Q: What is the target, and where is its site?

A: It is a DUF552 domain-containing protein, or one domain of it, from a Candidatus Aenigmatarchaeota archaeon. The site spans a helical face and a neighboring strand.

Q: The target sequence is: MALRDFLPRKKEEVGEEEIKVIDEERVKEEEKIKIKIEKLVKSEDVDKIIRFARQMVVIVKTQELQKKDFGYMQTLIEKLKRNCKQNKIDIVGTQDGYLILAPSFVEIARE

The starting nanobody is: QVQLVESGGGLVQPGRSLRLSCAASGYIDSDDAMAWYRQAPGKQRELVASILSEVITIYADSVKGRFTISRDNGKNTVYLQMNSLKPEDTAVYYCNVGIGDYWGQGTQVTVSS

Modelled complex:
């Protein structure tokens, strides 16, 4: 058994911990800011987008949903907006049908 | 317990402009969405534009670049500036608050051609 400092995987035998622990340690050491591009098409996408937006900037495409069901797009964006408020995620819309979501440590400059 | 009153509709020629107003009596949370819908004869009511927050507005493709939704600061009033009007914009326009929660009685817009 190696030294405890070199074997975080002994703590990661739980599958969920294994995935999170490895990725988080690598990300924190390199300090790069991630931007993820997602689509909003259905209700399940809201939860996924919020999970990412707690940790990184997320750019959300709404154009497919607008073509399929514009009324439903309003409902999903409203759901997304309320979840952003609950999670201290900033959110703005662009004229071209993108939403920009930023976690609490990122500021979206508006002027 | 919100009452919505639309105004500003009328008969106009194609290419002209109209500005619709919707005044709400009662309290509206600044976070509530405000929207304009329209219903043409024989068609289902459709969303035209929504202001979901001060920084999130959405528009139906048929009106993008021609219509502008806005909300007066600190007031319970939403506007729809309608430029370059076309005959296909002819409809009754309804104000909505809370994504379907409250509706006005509508204002007629007729674009003749």
């Amino acid at each position: 058994m190696a030294l405890r400092d070199f074997l975080p995987r002994k703590k990661e035998e739980v599958g969920e911990e294994e995935i999170k622990v490895i990725d988080e340690e690598r990300v924190k050491e390199e300090e790069k800011i991630k931007i993820k591009i997602e689509k909003l098409v259905k209700s399940e996408d809201v939860d996924k987008i919020i999970r990412f937006a707690r940790q990184m900037v997320v750019i959300v495409k709404t154009q497919e949903l607008q073509k399929k069901d514009f009324g439903y797009m309003q409902t999903l964006i409203e759901k997304l907006k309320r979840n952003c408020k609950q999670n201290k995620i900033d959110i703005v819309g662009t004229q071209d049908g993108y939403l920009i979501l930023a976690p609490s440590f990122v500021e979206i400059a508006r002027e | 317990q919100v009452q919505l009153v639309e105004s500003g509709g009328g008969l106009v020629q194609p290419g002209r402009s109209l500005r619709l107003s919707c005044a709400a009596s009662g309290y509206i949370d600044s976070d509530d969405a405000m929207a304009w819908y329209r219903q043409a004869p024989g068609k289902q009511r459709e969303l035209v534009a929504s202001i979901l927050s001060e920084v999130i507005t959405i528009y139906a493709d048929s009106v993008k670049g021609r219509f502008t939704i806005s909300r007066d600061n600190g007031k319970n009033t939403v506007y729809l500036q309608m430029n370059s009007l076309k005959p296909e914009d002819t409809a009754v326009y309804y104000c909505n608050v809370g994504i379907g929660d409250y509706w006005g009685q509508g204002t007629q817009v007729t674009v003749s051609s």

With each chain numbered sequentially, not by an antibody scheme, how do they meet?

A: The binder's CDR2 and nearby framework cover the target's helix around Phe70 and Gln74, and its strand at Ile91 to Gly93. CDR1 faces the target's Lys81, Arg82 and Lys85, while CDR3 reaches Glu78. All structures are modeled, and every verdict on binding is a prediction drawn from them, not a measurement.

Q: Trial 1 swaps the binder's Ile58 to Val in CDR2 and Ile99 to Leu in CDR3. What happens?

A: Predicted affinity is far lower than for the starting design, which remains the incumbent, the best so far. Ile58 rests against the target's Phe70, Met73 and Gln74, and Ile99 against Gln74 and Glu78. The variant has no reliable placement, and this trial alone cannot separate the swaps.

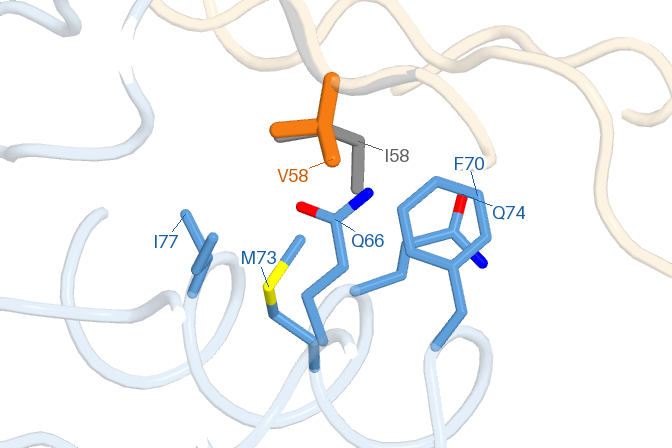
Ile58 to Val, overlaid on the earlier pose near Phe70, Met73 and Gln74, with the old side chain gray, the new one orange and target residues blue. Only one of the repeated predictions is pictured each time, with dashes for its possible hydrogen bonds; the description keeps to bonds found in a majority of the models.

Q: What about Ile99 to Leu alone?

A: It is predicted to be advantageous and joins the incumbent. Leucine keeps the target's Gln74 and Glu78 and adds Thr75, perhaps because branching farther from the backbone suits this helix surface. That points to Val58 as the earlier problem, possibly too short to fill its space.

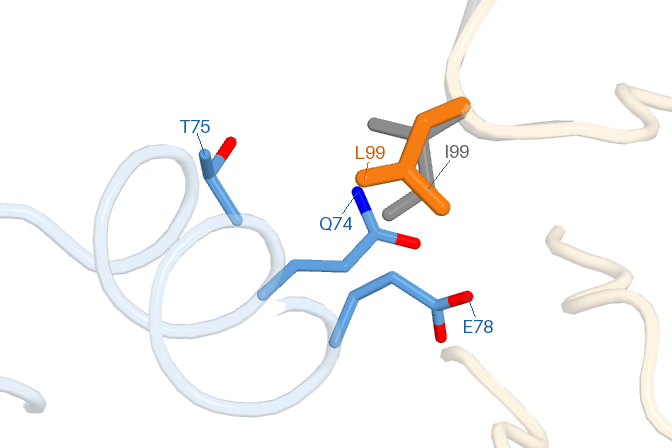
Ile99 to Leu beside the target's Gln74, Thr75 and Glu78.

Q: And Ile58 to Met?

A: The model makes it far less likely to bind, so Ile58 stays. No dependable pose emerges. Methionine is hydrophobic too, but its flexible, unbranched chain may fit less snugly against the target's Phe70 and Met73.

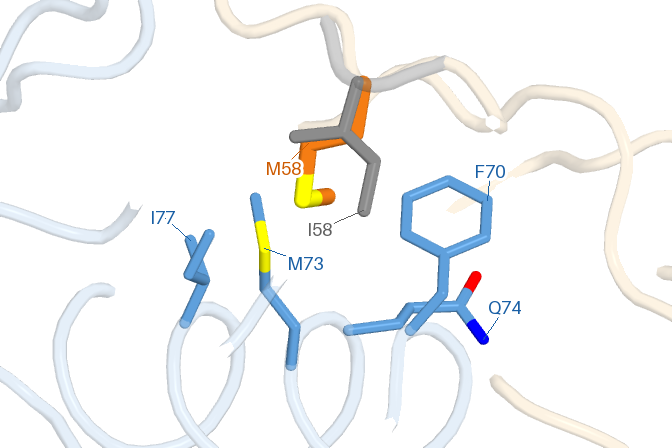
Ile58 to Met, overlaid on the earlier pose by the target's Phe70, Met73, Gln74 and Ile77.

Q: Trial 4 pairs Ile56 to Lys, in CDR2, with Leu99 to Ser. How does it fare?

A: The pair is predicted to destabilize the complex greatly and is dropped. Ile56 lies against the target's hydrophobic Ile91 and Val92, where a charge may be unwelcome, and serine offers less surface to the helix than leucine. With the docking uncertain, either could be responsible.

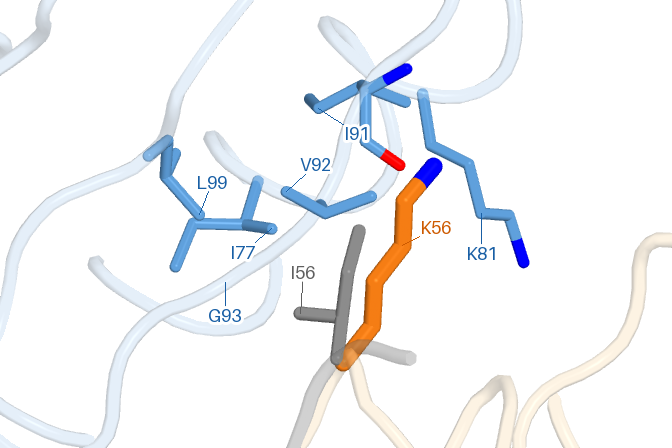
Ile56 to Lys, overlaid on the earlier pose near the target's Lys81, Ile91 and Val92.

Q: What of Ala33 to Ser, in CDR1, with Ile56 to Leu?

A: Together they are predicted to be highly damaging, and neither is kept. Ala33 only grazes the target's Glu78 and Lys81, while leucine would reshape the contact with Ile91 and Val92. Both swaps are mild, yet no trustworthy pose results, and the contacts do not say why.

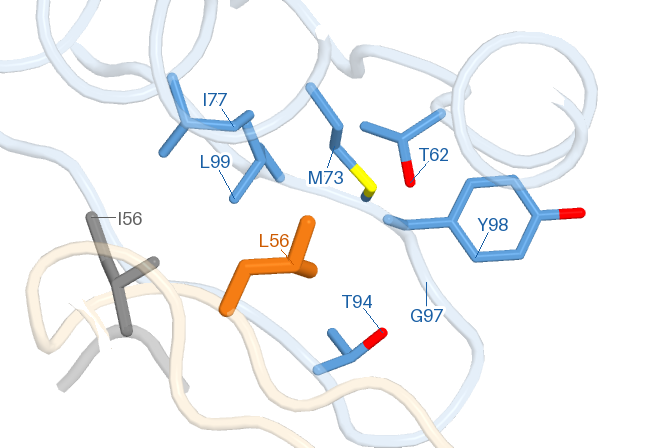
Ile56 to Leu with the target's Met73, Ile77 and Tyr98.

Q: How does Ser50 to Gln in CDR2 compare?

A: Its predicted affinity is much lower, so the incumbent stands. Ser50 sits against the target's Gln74 and hydrogen bonds to it. Glutamine can hydrogen bond too, but may be too long for the gap; the model finds no convincing arrangement.

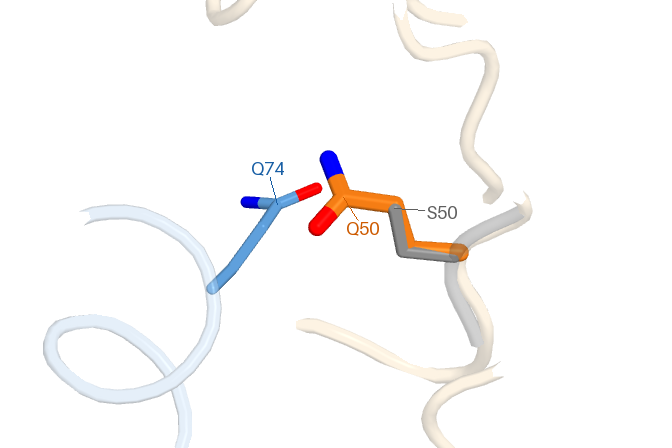
Ser50 to Gln, overlaid on the earlier pose at the target's Gln74.

Q: Trial 7 swaps Ile58 to Tyr. What follows?

A: This is predicted to destabilize the complex severely, and isoleucine remains. The variant's placement is uncertain, but a rigid ring may crowd the target's Phe70, Met73 and Gln74, where the compact isoleucine fits.

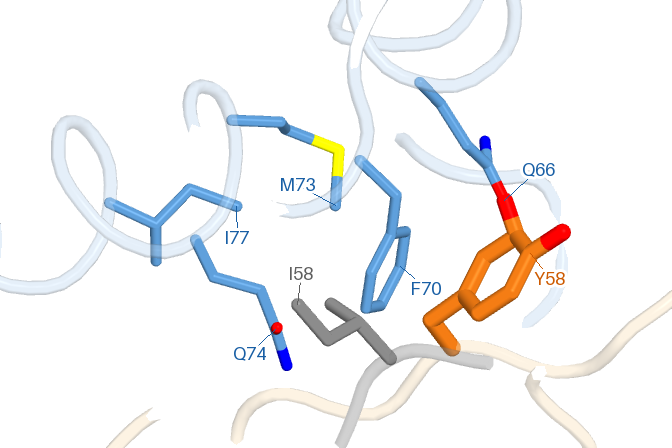
Ile58 to Tyr among the target's Phe70, Met73, Gln74 and Ile77.

Q: What does Ser53 to Ala do in CDR2?

A: By the model, it is much less likely to bind, and it is set aside. Ser53 only brushes the target's Lys81, so contacts do not explain the loss of a credible pose. Its hydroxyl might help shape the loop.

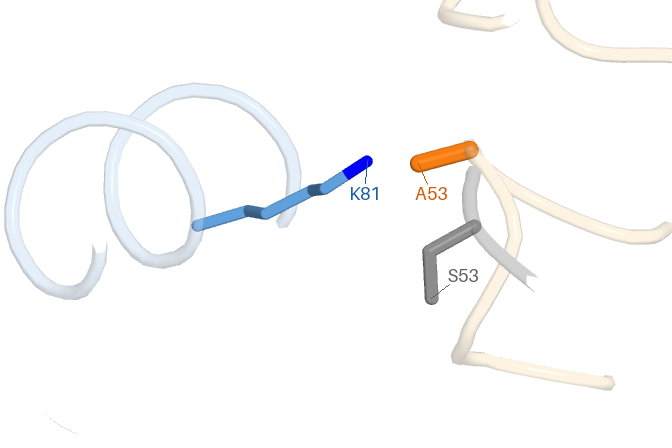
Ser53 to Ala near the target's Lys81.

Q: And Ile58 to Trp?

A: Predicted affinity falls sharply, leaving the incumbent unchanged. Again the binder cannot be placed reliably. Tryptophan is bulkier than tyrosine, and plausibly overfills the space beside the target's Phe70 and Met73.

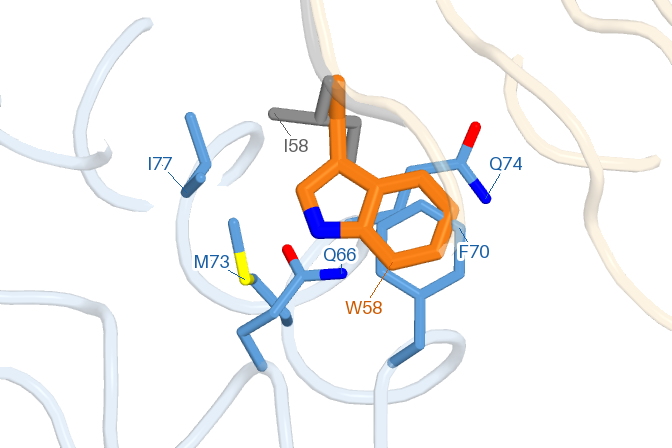
Ile58 to Trp, overlaid on the earlier pose by the target's Phe70, Met73, Gln74 and Ile77.

Q: What about Asp31 to Phe in CDR1?

A: The swap is predicted to be very damaging and is discarded. Asp31 makes a salt bridge with the target's Lys85 and a backbone hydrogen bond with Lys81. Phenylalanine cannot pair with a positive charge in that way, which may be why no settled pose appears.

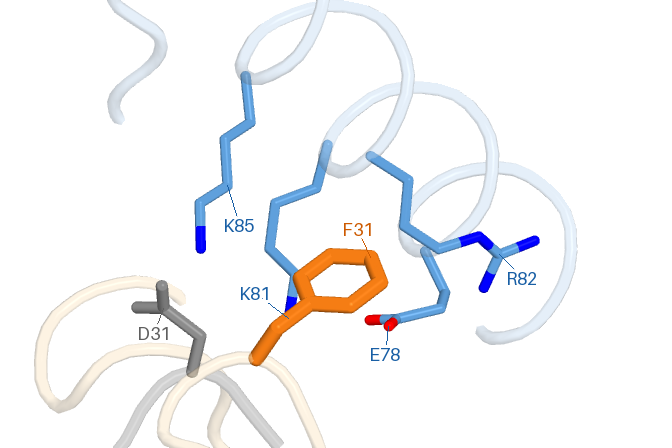
Asp31 to Phe, overlaid on the earlier pose near the target's Lys81, Arg82 and Lys85.

Q: Trial 11 combines Leu52 to Ile, in CDR2, with Leu99 to Tyr. What is the result?

A: Binding is far less likely, by the model, so both leucines stay. Leu52 touches the target's Ile77 and Glu78 and makes a backbone hydrogen bond with Lys81. Altered branching there, or a bulky ring near Thr75, could upset the fit, but the pose is too doubtful to tell.

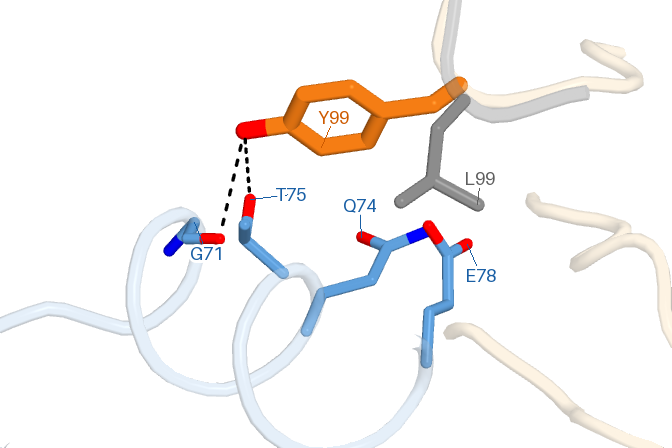
Leu99 to Tyr beside the target's Gly71, Gln74, Thr75 and Glu78.

Q: How about Leu99 to Arg?

A: Predicted affinity is much lower, and leucine is retained. Arginine forms a salt bridge with the target's Glu78, but gives up Gln74 and Thr75 and comes near the like-charged Arg82. The binder's Tyr37 also loses its hydrogen bond to Gln74, and Ser50 its packing there. The new charge pair apparently cannot repay those costs.

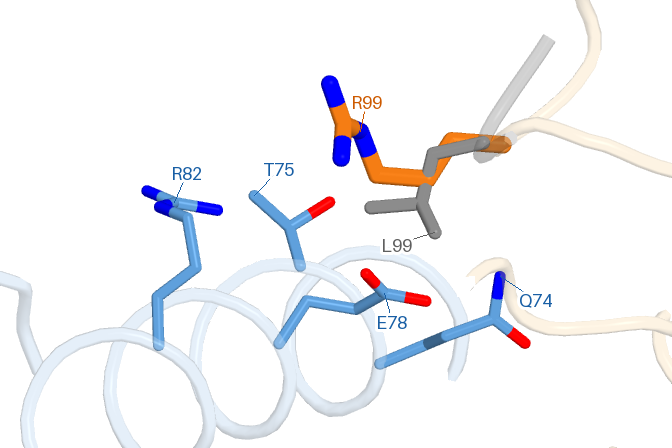
Leu99 to Arg with the target's Gln74, Thr75, Glu78 and Arg82.

Q: Trial 13 swaps Val55 to Asp and Ile58 to Leu, both in CDR2. How do they fare?

A: They are predicted to stabilize the complex, and both enter the incumbent. Asp55 keeps valine's contact with the target's Val92 and its backbone-to-backbone hydrogen bond with Gly93, adding a salt bridge to Arg110. Leu58 retains Phe70, Met73 and Gln74 and also reaches Ile77, although the binder's Leu52 slips off Glu78. Charge pairing and fuller packing could each help; neither swap can be credited alone.

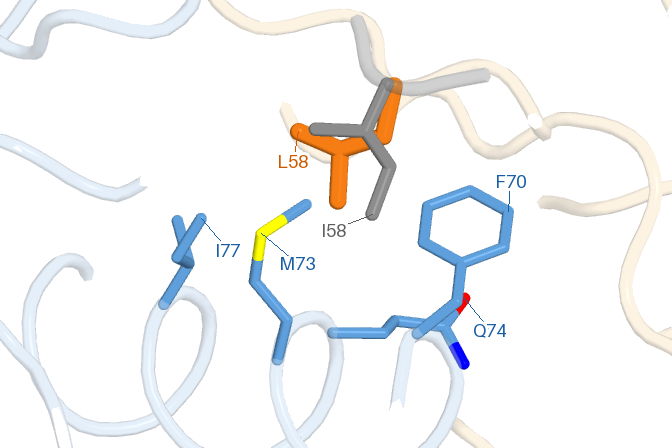
Ile58 to Leu against the target's Phe70, Met73, Gln74 and Ile77.

Q: What happens with Leu99 to Gly?

A: It is predicted to be damaging, though less so than arginine was, and is not kept. Glycine makes no lasting target contact. The binder's Leu52 regains Glu78, while its Asp32 loses a salt bridge to the target's Arg82. Leaving Gln74 and Thr75 without leucine's packing is the likely cost.

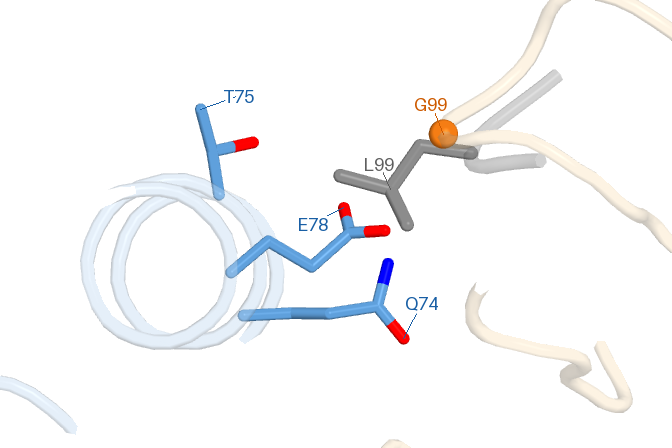
Leu99 to Gly by the target's Gln74, Thr75 and Glu78.

Q: And Leu52 to Thr with Ile56 to Gln?

A: The pair has far lower predicted affinity, so the incumbent holds. In the incumbent, Leu52 lies against the target's Ile77, and Ile56 against Lys81, Ile91 and Val92. Polar replacements may suit these mostly hydrophobic neighbors poorly, but the pose is unreliable and neither swap is isolated.

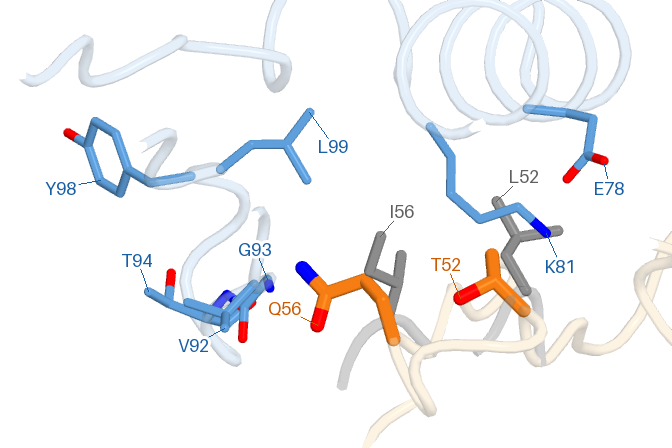
Ile56 to Gln and Leu52 to Thr, overlaid on the earlier pose near the target's Glu78, Lys81 and Val92.

Q: What does Leu52 to Tyr do?

A: It is predicted to destabilize the complex heavily, and Leu52 stays. Tyrosine keeps the target's Ile77 and the backbone bond with Lys81, and adds Gln74. However, the binder's Leu47 and Ser50 stop packing against Gln74, and Asp32 loses Arg82. New contacts link its Ala33, Leu58 and Lys64 to the target's Glu78, Gly97 and Asp96 respectively, suggesting that the ring shifts the binder into a poorer fit.

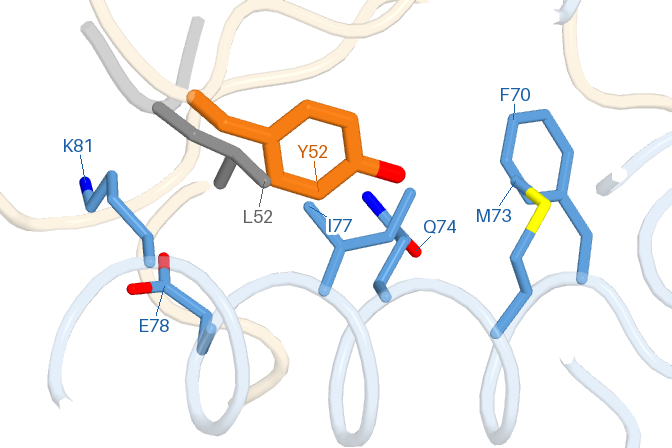
Leu52 to Tyr near the target's Gln74, Ile77, Glu78 and Lys81.

Q: What about Asp32 to Glu in CDR1?

A: It is predicted to be tolerated, with about the same result, so the incumbent keeps aspartate. The longer glutamate loses the salt bridge to the target's Arg82 and finds no stable partner. That bridge therefore seems to contribute little.

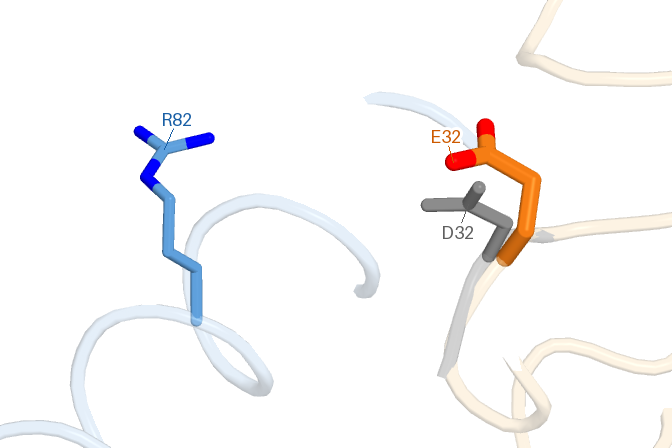
Asp32 to Glu near the target's Arg82.

Q: Trial 18 pairs Asp55 to Ile with Leu58 to Phe. What is the outcome?

A: The variant is far less likely to bind, by the model, and is not adopted. Isoleucine cannot form the salt bridge to the target's Arg110, and phenylalanine may crowd Phe70 and Met73, as suspected for the other rings. No clear pose emerges, and the effects cannot be separated.

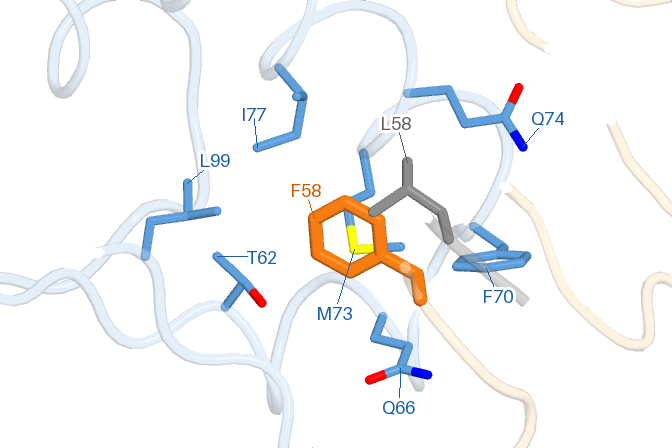
Leu58 to Phe with the target's Phe70, Met73, Gln74 and Ile77.

Q: Which design is best overall?

A: The design from trial 13, carrying Val55 to Asp, Ile58 to Leu and Ile99 to Leu. Its predicted affinity is far higher than the starting design's, and its interface is confidently modeled.

Its sequence is: QVQLVESGGGLVQPGRSLRLSCAASGYIDSDDAMAWYRQAPGKQRELVASILSEDITLYADSVKGRFTISRDNGKNTVYLQMNSLKPEDTAVYYCNVGLGDYWGQGTQVTVSS

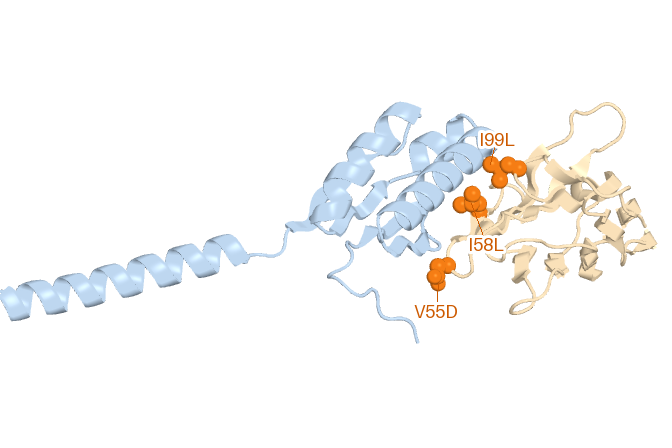
The final complex, with the target pale blue, the binder pale orange and the side chains that differ from the start as orange spheres.

Q: What does this target want from a binder?

A: The predictions favor medium-sized, branched hydrophobic side chains: the binder's Leu52, Leu58 and Leu99 along the target's helix, and Ile56 against its strand. Around the target's Gln74, they favor keeping the small, polar Ser50, with Tyr37 and Leu47 alongside. The binder's Tyr59 and Asp61 also hydrogen bond to Gln66, though neither is varied here.

At the edges, they favor Asp31 facing the target's Lys85 and, alongside Leu58, Asp55 facing Arg110. Binder position 32 accepts either acidic residue, while Ser53 is best left alone despite its slight contact.

They disfavor aromatic rings at binder positions 31, 52 and 58, valine or methionine at 58, glutamine at 50, and glycine or arginine at 99. Polar replacements at 56 fare poorly too, though only in paired swaps. Above all, the predictions favor preserving the close fit around the target's Gln74 over gaining new contacts at its expense.